Side-chain replacements in an antibody Fv directed at fission yeast profilin

The starting design is an antibody Fv that sits across two helices of profilin, an actin-binding protein, from Schizosaccharomyces pombe.

Profilin sequence: MSWQAYVDTSLLGTGKIDRAAIVSRAGDSVWAASAGFNLSPQEIQGLAAGFQDPPSMFGTGIILAGQKYITIRAEGRSIYGKLQKEGIICVATKLCILVSHYPETTLPGEAAKITEALADYLVGVGY

Starting heavy and light chains: VH: EVQLVESGAEVKKPGSSVKVSCKASGYTDTSYGDHWVRQAPGQGLEWMGGIIPNLLLRYYAQKFQGRVTITADESTSTAYMELSSLRSEDTAVYYCARADYSRGNIMDVWGQGTTVTVSS VL: QSALTQPASVSGSLGQSVTISCTGTSSDVGRIRHVSWYQQHPGKAPNLMIYETNRQSGVSNRFSGSKSGNTASLTISGLQAEDEADYYCSSLLPNLNTVFGGGTKLTVL

Structure prediction before any mutation:
């Protein structure tokens, strides 16, 4: 199973997540991304740093693919943000960070459930 | 408590297909996958493949790639394994097993097995 | 053959201890991951005994699991007649597929 398959199948394949990526926990590389979901080195580094101090994300927001999301949750392995009726779900595992964007037609809790379930699987198999 | 009930024994001719069902009762966990393991008479356990329905993941042992299809119907808590192009070597007991994928796919609940006999 | 090697049979006397080994067959893989042990009595489905070094609920403390390098071991102490069964190890491969060892028949003398 390739990293791109997790993005394409387990996230995008649900029909509830419209853009997604998997990046290294250290924030230094993109392992997989959906087409057009371009995360800059500075953005993934900032996200990784946010997981080292989640409360700080409430002050800085979440900046990904050129958009700034208002942080609505930042605790433990989970950092969630909103921009108007869309949102972003970021979940860290031991070795990677899952990033899911959901459109206004998707309930935020549903997007979070999908992303958290894939994180549970990756943790369970050693990532 | 979770129990797995498999469909009944089947006698099949070479070249045909078989589809075994595995119905779970007592559902309480979303961190599960369904696995299929077979055992030919006098032989060891052989993993065939699995499905993790809520993650949309399917995986198959290379030996069975192209002949096995594993599906699930979450609304009825039932998984299915279909094996095509049957041969006498496919005579075996077919087990379904539930795995907790958050803990490394351990198979902590097993069906009682479905005997499939392939004879000419 | 299986990617996991077990002895075909082991035996022990009542009250003694036995150890069943499970070794990865490729040194370039080098990693047995998430090893589990299953007991199977004749005509019955397998039953989970050990996962990694943890005992499944309801399993006697006479059963223990360990791992050193590319070899996992199941140890059964205080052998009883009911321990006579086939034992299988299972591991998660790097491609995240599951594999079983060839099985070990335990005979209690």
């Amino acid at each position: 199973m390739s990293w791109q398959a997790y993005v394409d199948t387990s996230l995008l394949g649900t029909g509830k997540i419209d853009r997604a990526a998997i990046v290294s926990r250290a924030g230094d590389s993109v392992w997989a991304a959906s087409a057009g979901f371009n995360l800059s080195p500075q953005e993934i580094q900032g996200l990784a740093a946010g997981f080292q101090d989640p409360p700080s994300m409430f002050g800085t927001g979440i900046i990904l693919a050129g958009q700034k999301y208002i942080t609505i949750r930042a605790e433990g392995r989970s950092i969630y943000g909103k921009l108007q009726k869309e949102g972003i779900i970021c979940v860290a595992t031991k070795l990677c960070i899952l990033v899911s964007h959901y459109p206004e037609t998707t309930l935020p809790g549903e997007a979070a459930k999908i992303t958290e379930a894939l994180a549970d699987y990756l943790v369970g198999v050693g990532y | 408590e979770v129990q797995l009930v498999e469909s009944g024994a089947e006698v099949k001719k070479p070249g045909s297909s078989v589809k075994v069902s595995c119905k779970a009762s007592g559902y309480t966990d979303t961190s599960y996958g369904d696995h299929w393991v077979r055992q030919a008479p006098g032989q060891g356990l052989e993993w065939m493949g699995g499905i993790i329905p809520n993650l949309l993941l399917r995986y198959y042992a290379q030996k069975f790639q192209g002949r096995v299809t594993i599906t699930a119907d979450e609304s009825t808590s039932t998984a299915y394994m279909e094996l095509s192009s049957l041969r006498s070597e496919d005579t075996a007991v077919y087990y379904c097993a539930r795995a907790d994928y958050s803990r490394g796919n351990i198979m902590d609940v097993w069906g009682q097995g479905t005997t499939v006999t392939v004879s000419s | 053959q299986s990617a996991l090697t077990q002895p075909a049979s082991v035996s022990g006397s009542l009250g003694q201890s036995v150890t069943i080994s499970c070794t990865g067959t490729s040194s370039d893989v080098g990693r047995i991951r998430h090893v589990s042990w299953y007991q199977q009595h004749p005509g019955k489905a397998p039953n989970l005994m050990i996962y990694e070094t943890n005992r499944q609920s309801g399993v006697s403390n006479r059963f223990s699991g360990s791992k050193s390098g590319n070899t996992a071991s199941l140890t059964i102490s205080g052998l009883q007649a009911e321990d006579e069964a086939d034992y299988y190890c299972s591991s998660l491969l790097p491609n995240l597929n599951t594999v079983f060892g060839g099985g070990t028949k335990l005979t209690v003398l």

All structures and effects on binding described here come from a structure prediction model, not from laboratory tests. Numbering is sequential along each chain, and antibody residues are marked heavy or light.

In CDR-H2, heavy Leu55 lies against profilin Ala117, Leu118 and Tyr121, flanked by heavy Ile52, Leu56 and Leu57. In CDR-H3, heavy Tyr101 covers profilin Asp120 and Tyr121, while heavy Gly104 shares a backbone hydrogen bond with profilin Gly124. The light chain gathers around profilin Val125, at the end of the C-terminal helix. Each trial alters the best design so far, called the incumbent, and is judged against it.

The first trial makes light H34Y, replacing a histidine that hydrogen-bonds to the backbone of profilin Gly124. The predicted effect on binding is an impairment, and the starting design stays. The tyrosine rests against profilin Val125 and Gly126 and bonds to the latter's backbone instead. Contacts also appear elsewhere, so the original bond may be worth more than the added surface.

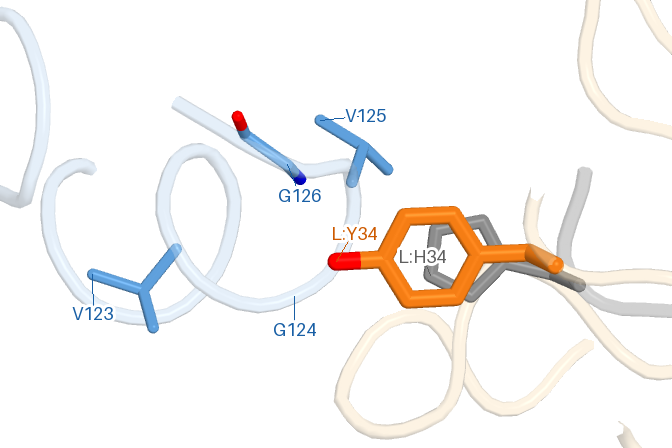
Light H34Y beside profilin Gly124, Val125 and Gly126, with the old side chain gray, the new one orange and target residues blue. Each close-up shows one of several predicted models, with close polar atoms joined by dashes; the discussion ignores those that don't recur across predictions.

Trial 2 combines light R33I and L92M. The arginine hydrogen-bonds to the backbone of profilin Val125, and the leucine leans on the same residue. What this variant does to predicted binding is reduce it sharply, and it is dropped. No reliable pose emerges. An isoleucine side chain cannot donate a hydrogen bond, but the two replacements cannot be judged separately.

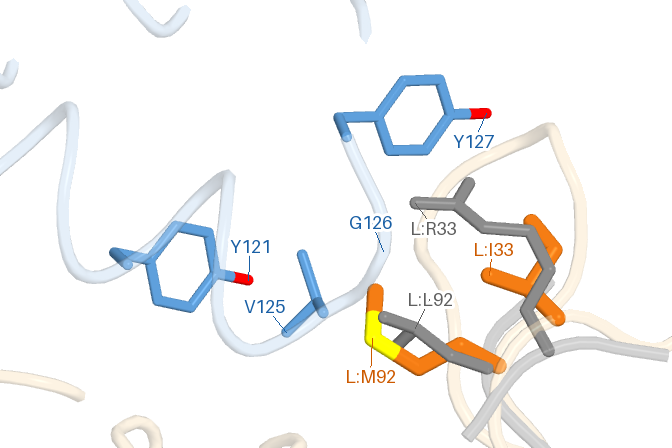
Light R33I and L92M near profilin Tyr121 and Val125, with the old binder laid onto the new pose.

In trial 3, heavy Y101W replaces the ring covering profilin Asp120 and Tyr121, and heavy R103H replaces an arginine that grazes profilin Gly124. The binder is predicted to be far looser than the incumbent, which stands. Its placement is uncertain. Tryptophan may be too bulky against the helix, although the histidine could also be responsible.

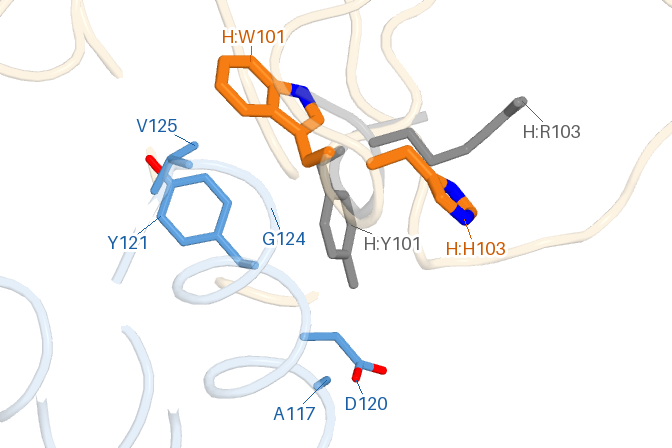
Heavy Y101W and R103H beside profilin Asp120, Tyr121 and Gly124.

Trial 4 pairs heavy L55E with heavy S102Y. The leucine occupies the patch formed by profilin Ala117, Leu118 and Tyr121, while the serine only brushes profilin Gly124. Where these replacements are made, computed affinity falls steeply, and neither is kept. The model gives no dependable pose, but burying a carboxylate on a nonpolar patch is a plausible cost.

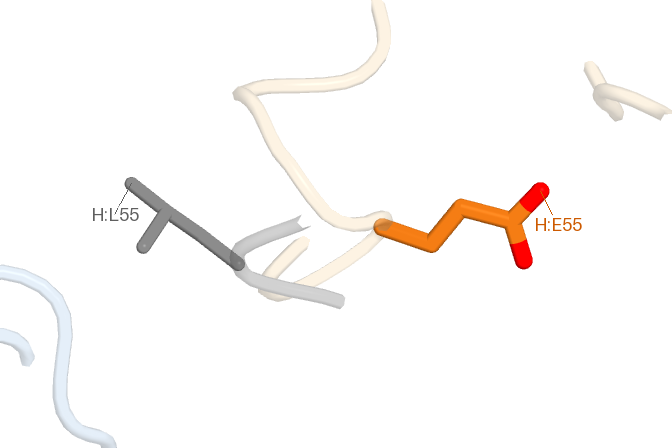
Heavy L55E, with the old binder laid onto the new pose and no profilin residue close enough to draw.

Trial 5 makes heavy I52K and light L96F, at positions touching profilin Tyr121 and Val125 respectively. Afterward, the binder is expected to bind far more loosely, and the pair is discarded. The complex cannot be placed with confidence. A charged lysine may be a poor substitute for isoleucine against the aromatic ring, though this trial alone cannot assign blame.

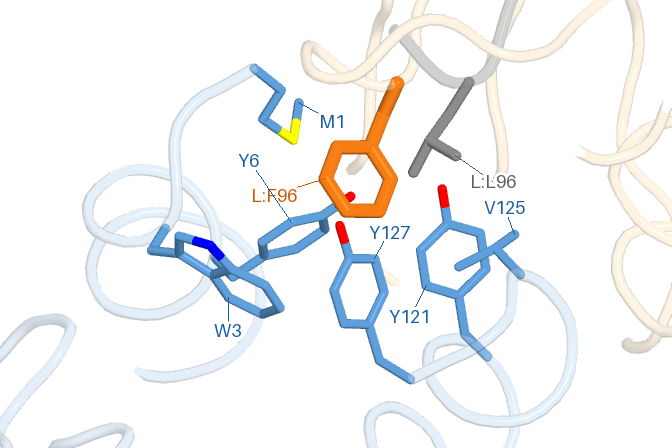
Light L96F among profilin Met1, Trp3, Tyr6, Tyr121, Val125 and Tyr127.

Trial 6 makes light R33M alone, removing the arginine that bonds to the backbone of profilin Val125. In the prediction, this makes the binder neither tighter nor looser, and the incumbent stays. Methionine only skims profilin Val125 and Tyr127, while heavy Leu57 loses profilin Met1 and light Leu96 loses profilin Val125. The arginine's hydrogen bond appears dispensable in this background.

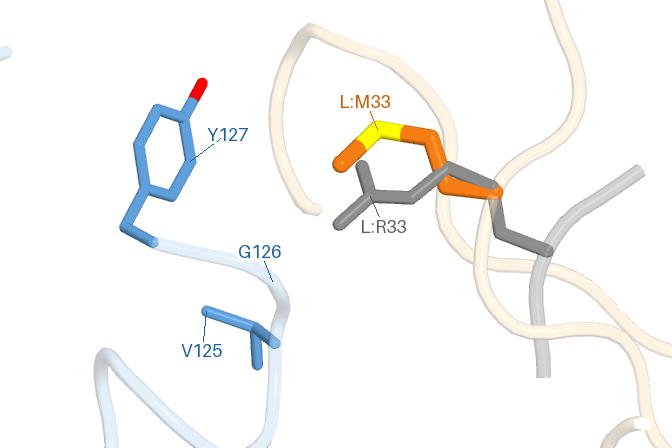
Light R33M beside profilin Val125, Gly126 and Tyr127.

Trial 7 joins heavy S31R, at a position with no steady target contact, to heavy L56S, whose leucine covers profilin Gly13 and Thr14. The predicted result is a severe impairment, and both are dropped. There is no trustworthy pose to inspect. Glycine leaves a helix surface open to a neighboring nonpolar group, and serine may be too small and polar to cover it, though the arginine's part is unknown.

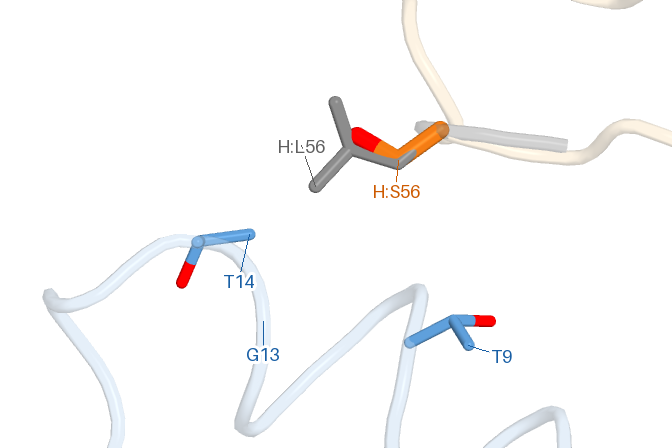
Heavy L56S beside profilin Thr9, Gly13 and Thr14.

Trial 8 is the single replacement heavy L55V. Besides meeting profilin Ala117, Leu118 and Tyr121, the leucine makes a backbone hydrogen bond to profilin Ser10. The variant greatly reduces modelled binding and is rejected. No firm pose results, but here the loss belongs to one position. Valine is shorter and branches nearer the backbone, which suggests that this patch needs leucine's reach and shape as well as its hydrophobicity.

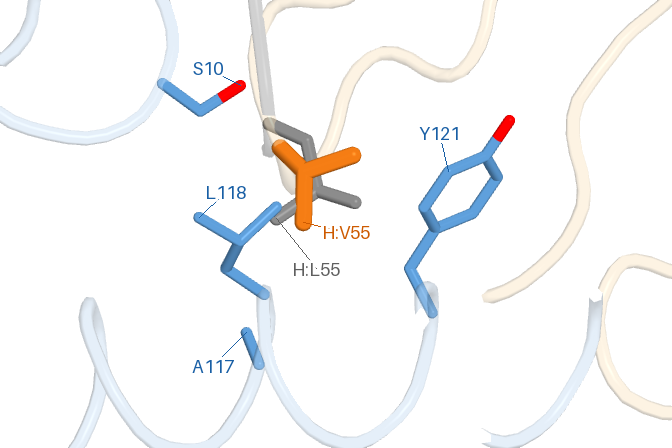
Heavy L55V among profilin Ser10, Ala117, Leu118 and Tyr121.

Trial 9 makes light L96F by itself, replacing a leucine that touches profilin Val125. Predicted binding is on par with the incumbent, so leucine stays. The ring reaches profilin Met1, Tyr6 and Tyr127 as well as Val125, but the hydrogen bonds from heavy Gly104 and light Arg33 disappear, perhaps cancelling the gain. This tolerance points to heavy I52K as the likelier cause of the loss in trial 5.

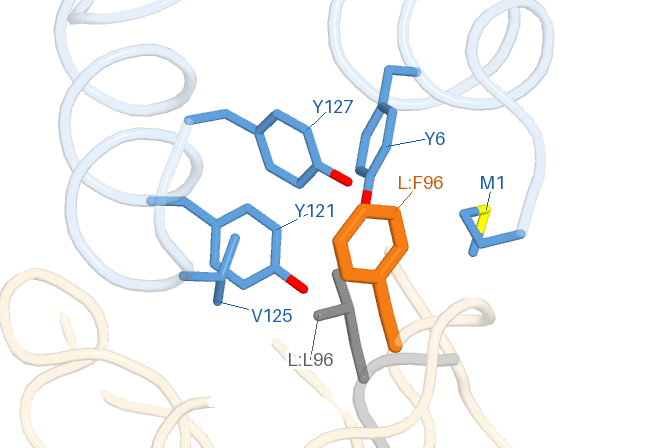
Light L96F beside profilin Met1, Tyr6, Val125 and Tyr127.

Trial 10 combines heavy L56D, at the leucine over profilin Gly13 and Thr14, with heavy R58L, at an arginine just within reach of profilin Met1. With these replacements, predicted affinity drops sharply, and the incumbent holds. The pose is unresolved. Both variants that put a polar residue at heavy position 56 fare badly, consistent with a need for nonpolar cover, but each carries a second change.

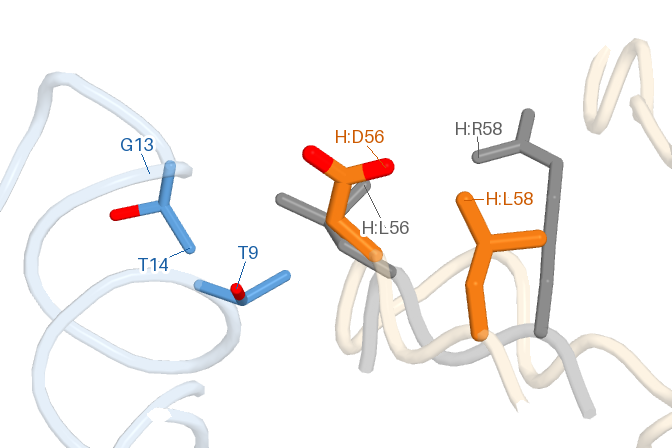
Heavy L56D and R58L near profilin Thr9, Gly13 and Thr14.

Trial 11 makes light L93D, at a CDR-L3 leucine with no steady contact with profilin. After this replacement, the binder is predicted to bind far more tightly, and it becomes the incumbent. The aspartate makes no steady contact either, so the contacts do not explain the gain. An effect on the loop's conformation is one possibility.

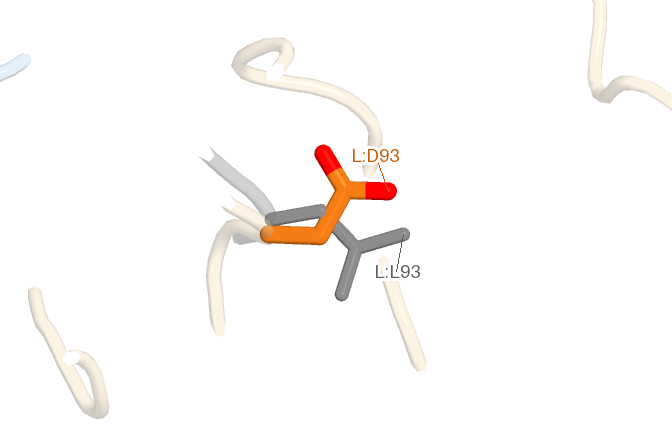
Light L93D, with no profilin residue close enough to draw.

Trial 12 makes light I32L and R33M. The isoleucine has no lasting target contact, and the arginine bonds to the backbone of profilin Val125. The pair makes for a much looser binder in the model and is set aside. Light Leu32 stays off the target and light Met33 only grazes profilin Val125, although contacts form elsewhere, including a backbone bond between light Asn95 and profilin Met1. Since light R33M was neutral earlier, either light I32L is costly or the arginine may matter more in this changed setting.

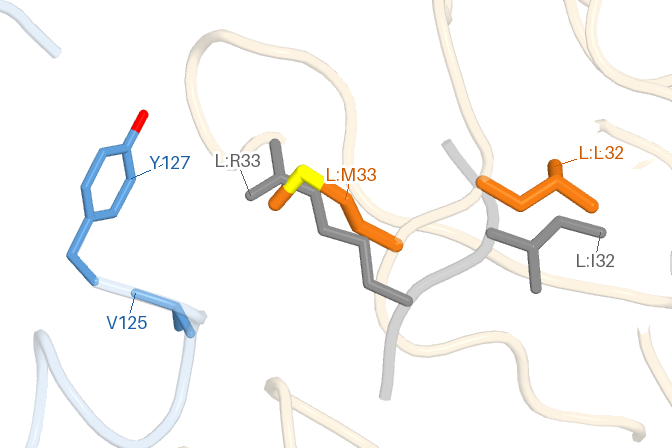
Light I32L and R33M near profilin Val125 and Tyr127.

Trial 13 brings heavy N54I and S102R. The asparagine lightly touches profilin Ala117, and the serine brushes profilin Asp120 and Gly124. The predicted effect is an improvement, and both are carried forward. Isoleucine now nestles against profilin Lys113 and Ala117, and arginine lies along profilin Asp120. Added nonpolar contact and a positive charge beside a carboxylate could each help, and their shares are unknown.

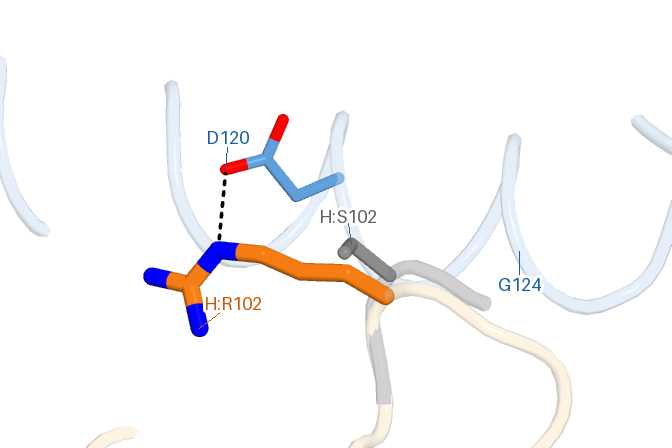
Heavy S102R beside profilin Asp120 and Gly124.

Trial 14 couples heavy Y101D, at the tyrosine resting on profilin Tyr121, with light Y51N, at a framework position without steady target contact. The variant cuts predicted binding severely and is not kept. No credible pose remains. Aspartate would remove a broad ring and put negative charge near profilin Asp120, though the framework change could also disturb the loops.

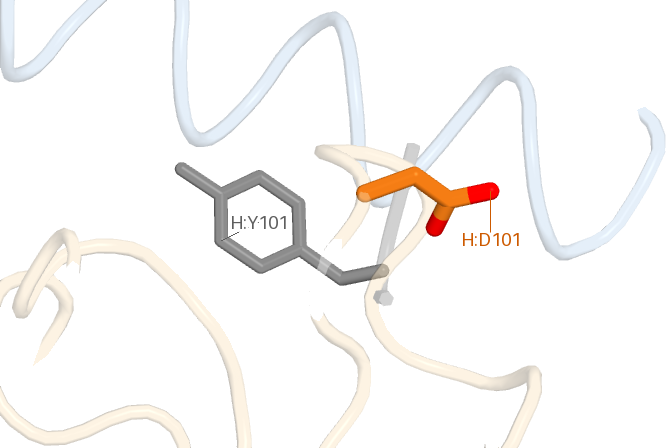
Heavy Y101D, with the old binder laid onto the new pose and no profilin residue close enough to draw.

Trial 15 makes light V35L, at a CDR-L1 valine that does not steadily touch profilin. The binder is computed to be level with the incumbent, which is retained. Leucine likewise stays off the target, and although heavy Tyr101 gains contact with profilin Asp120, this conservative change seems to matter little.

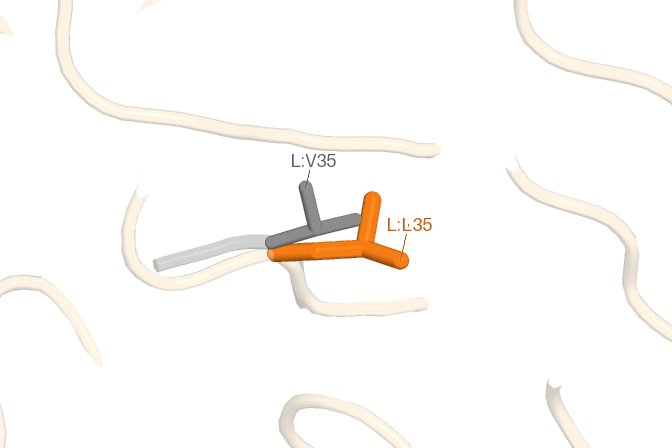
Light V35L, with no profilin residue near enough to show.

Trial 16 repeats light V35L alongside heavy N105M, whose asparagine makes glancing contact with profilin Tyr121. Where both are made, predicted affinity climbs, and both enter the incumbent. Methionine settles against profilin Tyr121, which also gains a hydrogen bond from heavy Tyr59, and light His34 bonds to the backbone of profilin Val125. Because light V35L alone changed little, the credit probably goes to methionine, whose flexible, sulfur-bearing chain suits an aromatic neighbor.

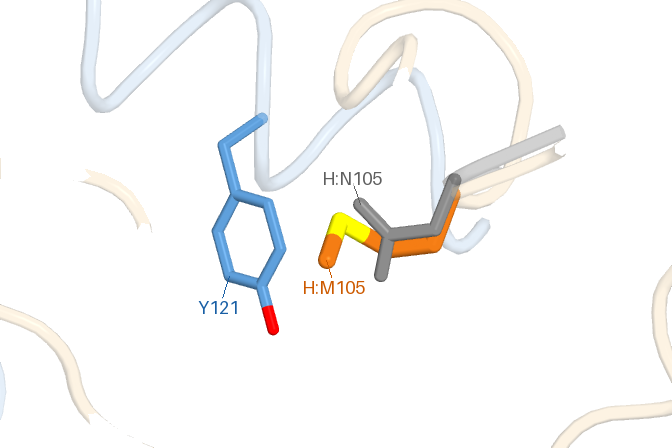
Heavy N105M beside profilin Tyr121.

Trial 17 makes heavy D29F and L57F. The aspartate has no steady target contact, while the leucine meets profilin Met1, Tyr6 and Tyr121. After these replacements, the binder is expected to bind more loosely, and the incumbent stays. Heavy Phe57 keeps the same partners and heavy Phe29 has none. CDR-L1 gains contacts with profilin's tail, but heavy Tyr59 loses its bond to profilin Tyr121, possibly through crowding by the nearby ring.

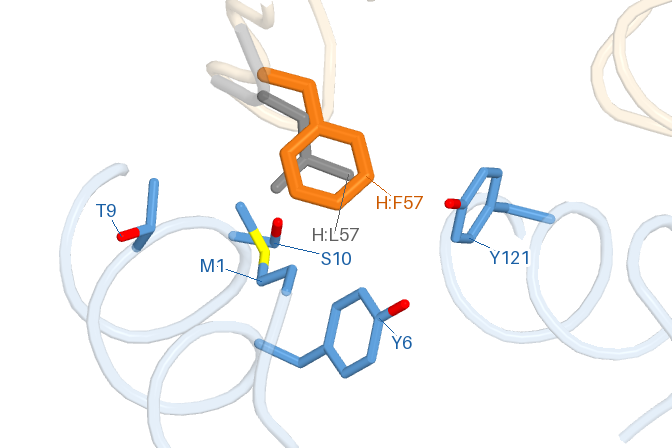
Heavy L57F beside profilin Met1, Tyr6 and Tyr121.

Trial 18 combines heavy Y101L, over profilin Asp120 and Tyr121, with light L92M, against profilin Val125. The pair leaves predicted binding neither tighter nor looser and is not adopted. Heavy Leu101 keeps both partners and adds profilin Ala117, and heavy Ser31 bonds to profilin Asp120. Meanwhile light Met92 scarcely reaches profilin Val125, with which light His34 loses its bond and light Leu96 its contact. Heavy-chain gains may offset light-chain losses.

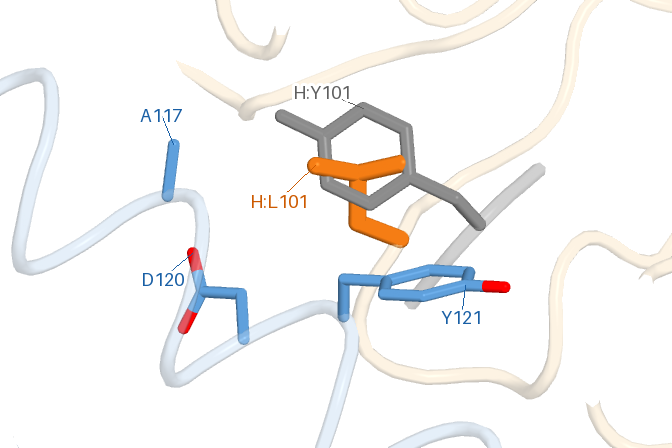
Heavy Y101L beside profilin Ala117, Asp120 and Tyr121.

Trial 19 makes heavy D29F alone, at the CDR-H1 aspartate that lacks steady contact with profilin. The predicted effect is an improvement, and the variant becomes the incumbent. Phenylalanine stays off the target, but neighboring heavy Thr30 gains a hydrogen bond to profilin Lys113, suggesting that the loop is repositioned. The result also implicates heavy L57F in the loss in trial 17.

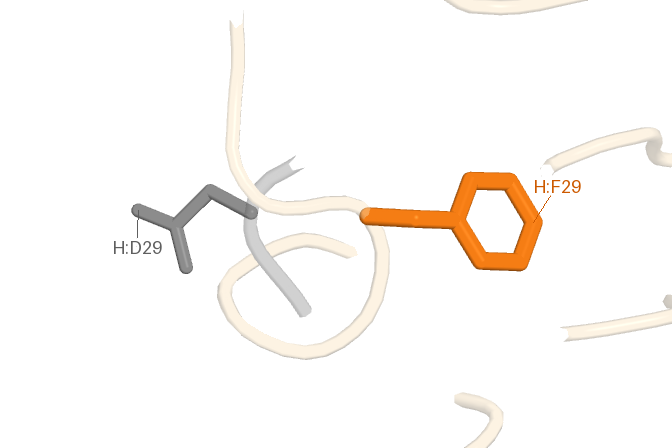
Heavy D29F, with no profilin residue close enough to draw.

The best design overall carries heavy D29F, N54I, S102R and N105M with light V35L and L93D. It is predicted to bind far more tightly than the start, and its interface is modelled with confidence.

Final heavy and light chains: VH: EVQLVESGAEVKKPGSSVKVSCKASGYTFTSYGDHWVRQAPGQGLEWMGGIIPILLLRYYAQKFQGRVTITADESTSTAYMELSSLRSEDTAVYYCARADYRRGMIMDVWGQGTTVTVSS VL: QSALTQPASVSGSLGQSVTISCTGTSSDVGRIRHLSWYQQHPGKAPNLMIYETNRQSGVSNRFSGSKSGNTASLTISGLQAEDEADYYCSSLDPNLNTVFGGGTKLTVL

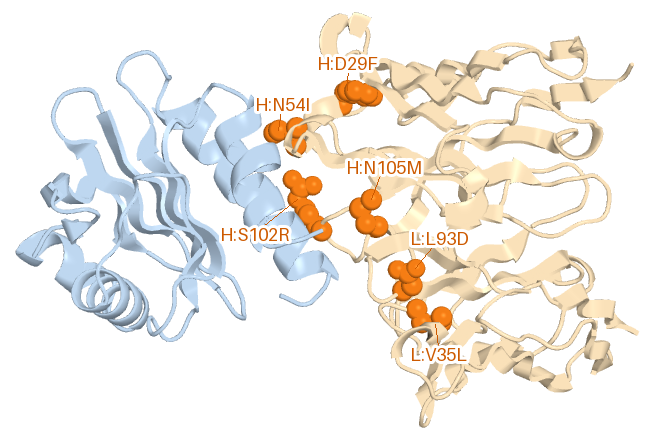
The whole final complex, with profilin pale blue, the binder pale orange and side chains that differ from the start as orange spheres.

The predictions favor a largely nonpolar enclosure of profilin Tyr121, built from heavy Ile52, Leu55, Leu57, Tyr101 and Met105, with a hydrogen bond from heavy Tyr59. Leucine is most clearly preferred at heavy position 55, and probably also at 56 and 57. Along the same helix, heavy Ile54 against profilin Lys113 and Ala117 is favored together with heavy Arg102, which forms a salt bridge to profilin Asp120 in the final design. At the helix end, heavy Gly104 and light His34 bond to the target's backbone, while light Leu92 and Leu96 cover profilin Val125. Light Asp93 and heavy Phe29 are favored without any steady contact of their own.

The predictions argue against shortening heavy Leu55 and probably against enlarging heavy Leu57. On the weaker evidence of paired replacements, they also disfavor charged or small polar residues at heavy positions 52, 55, 56 and 101, and tryptophan at 101, where leucine appears tolerable. Larger side chains that add contact at the expense of existing hydrogen bonds bring no predicted benefit.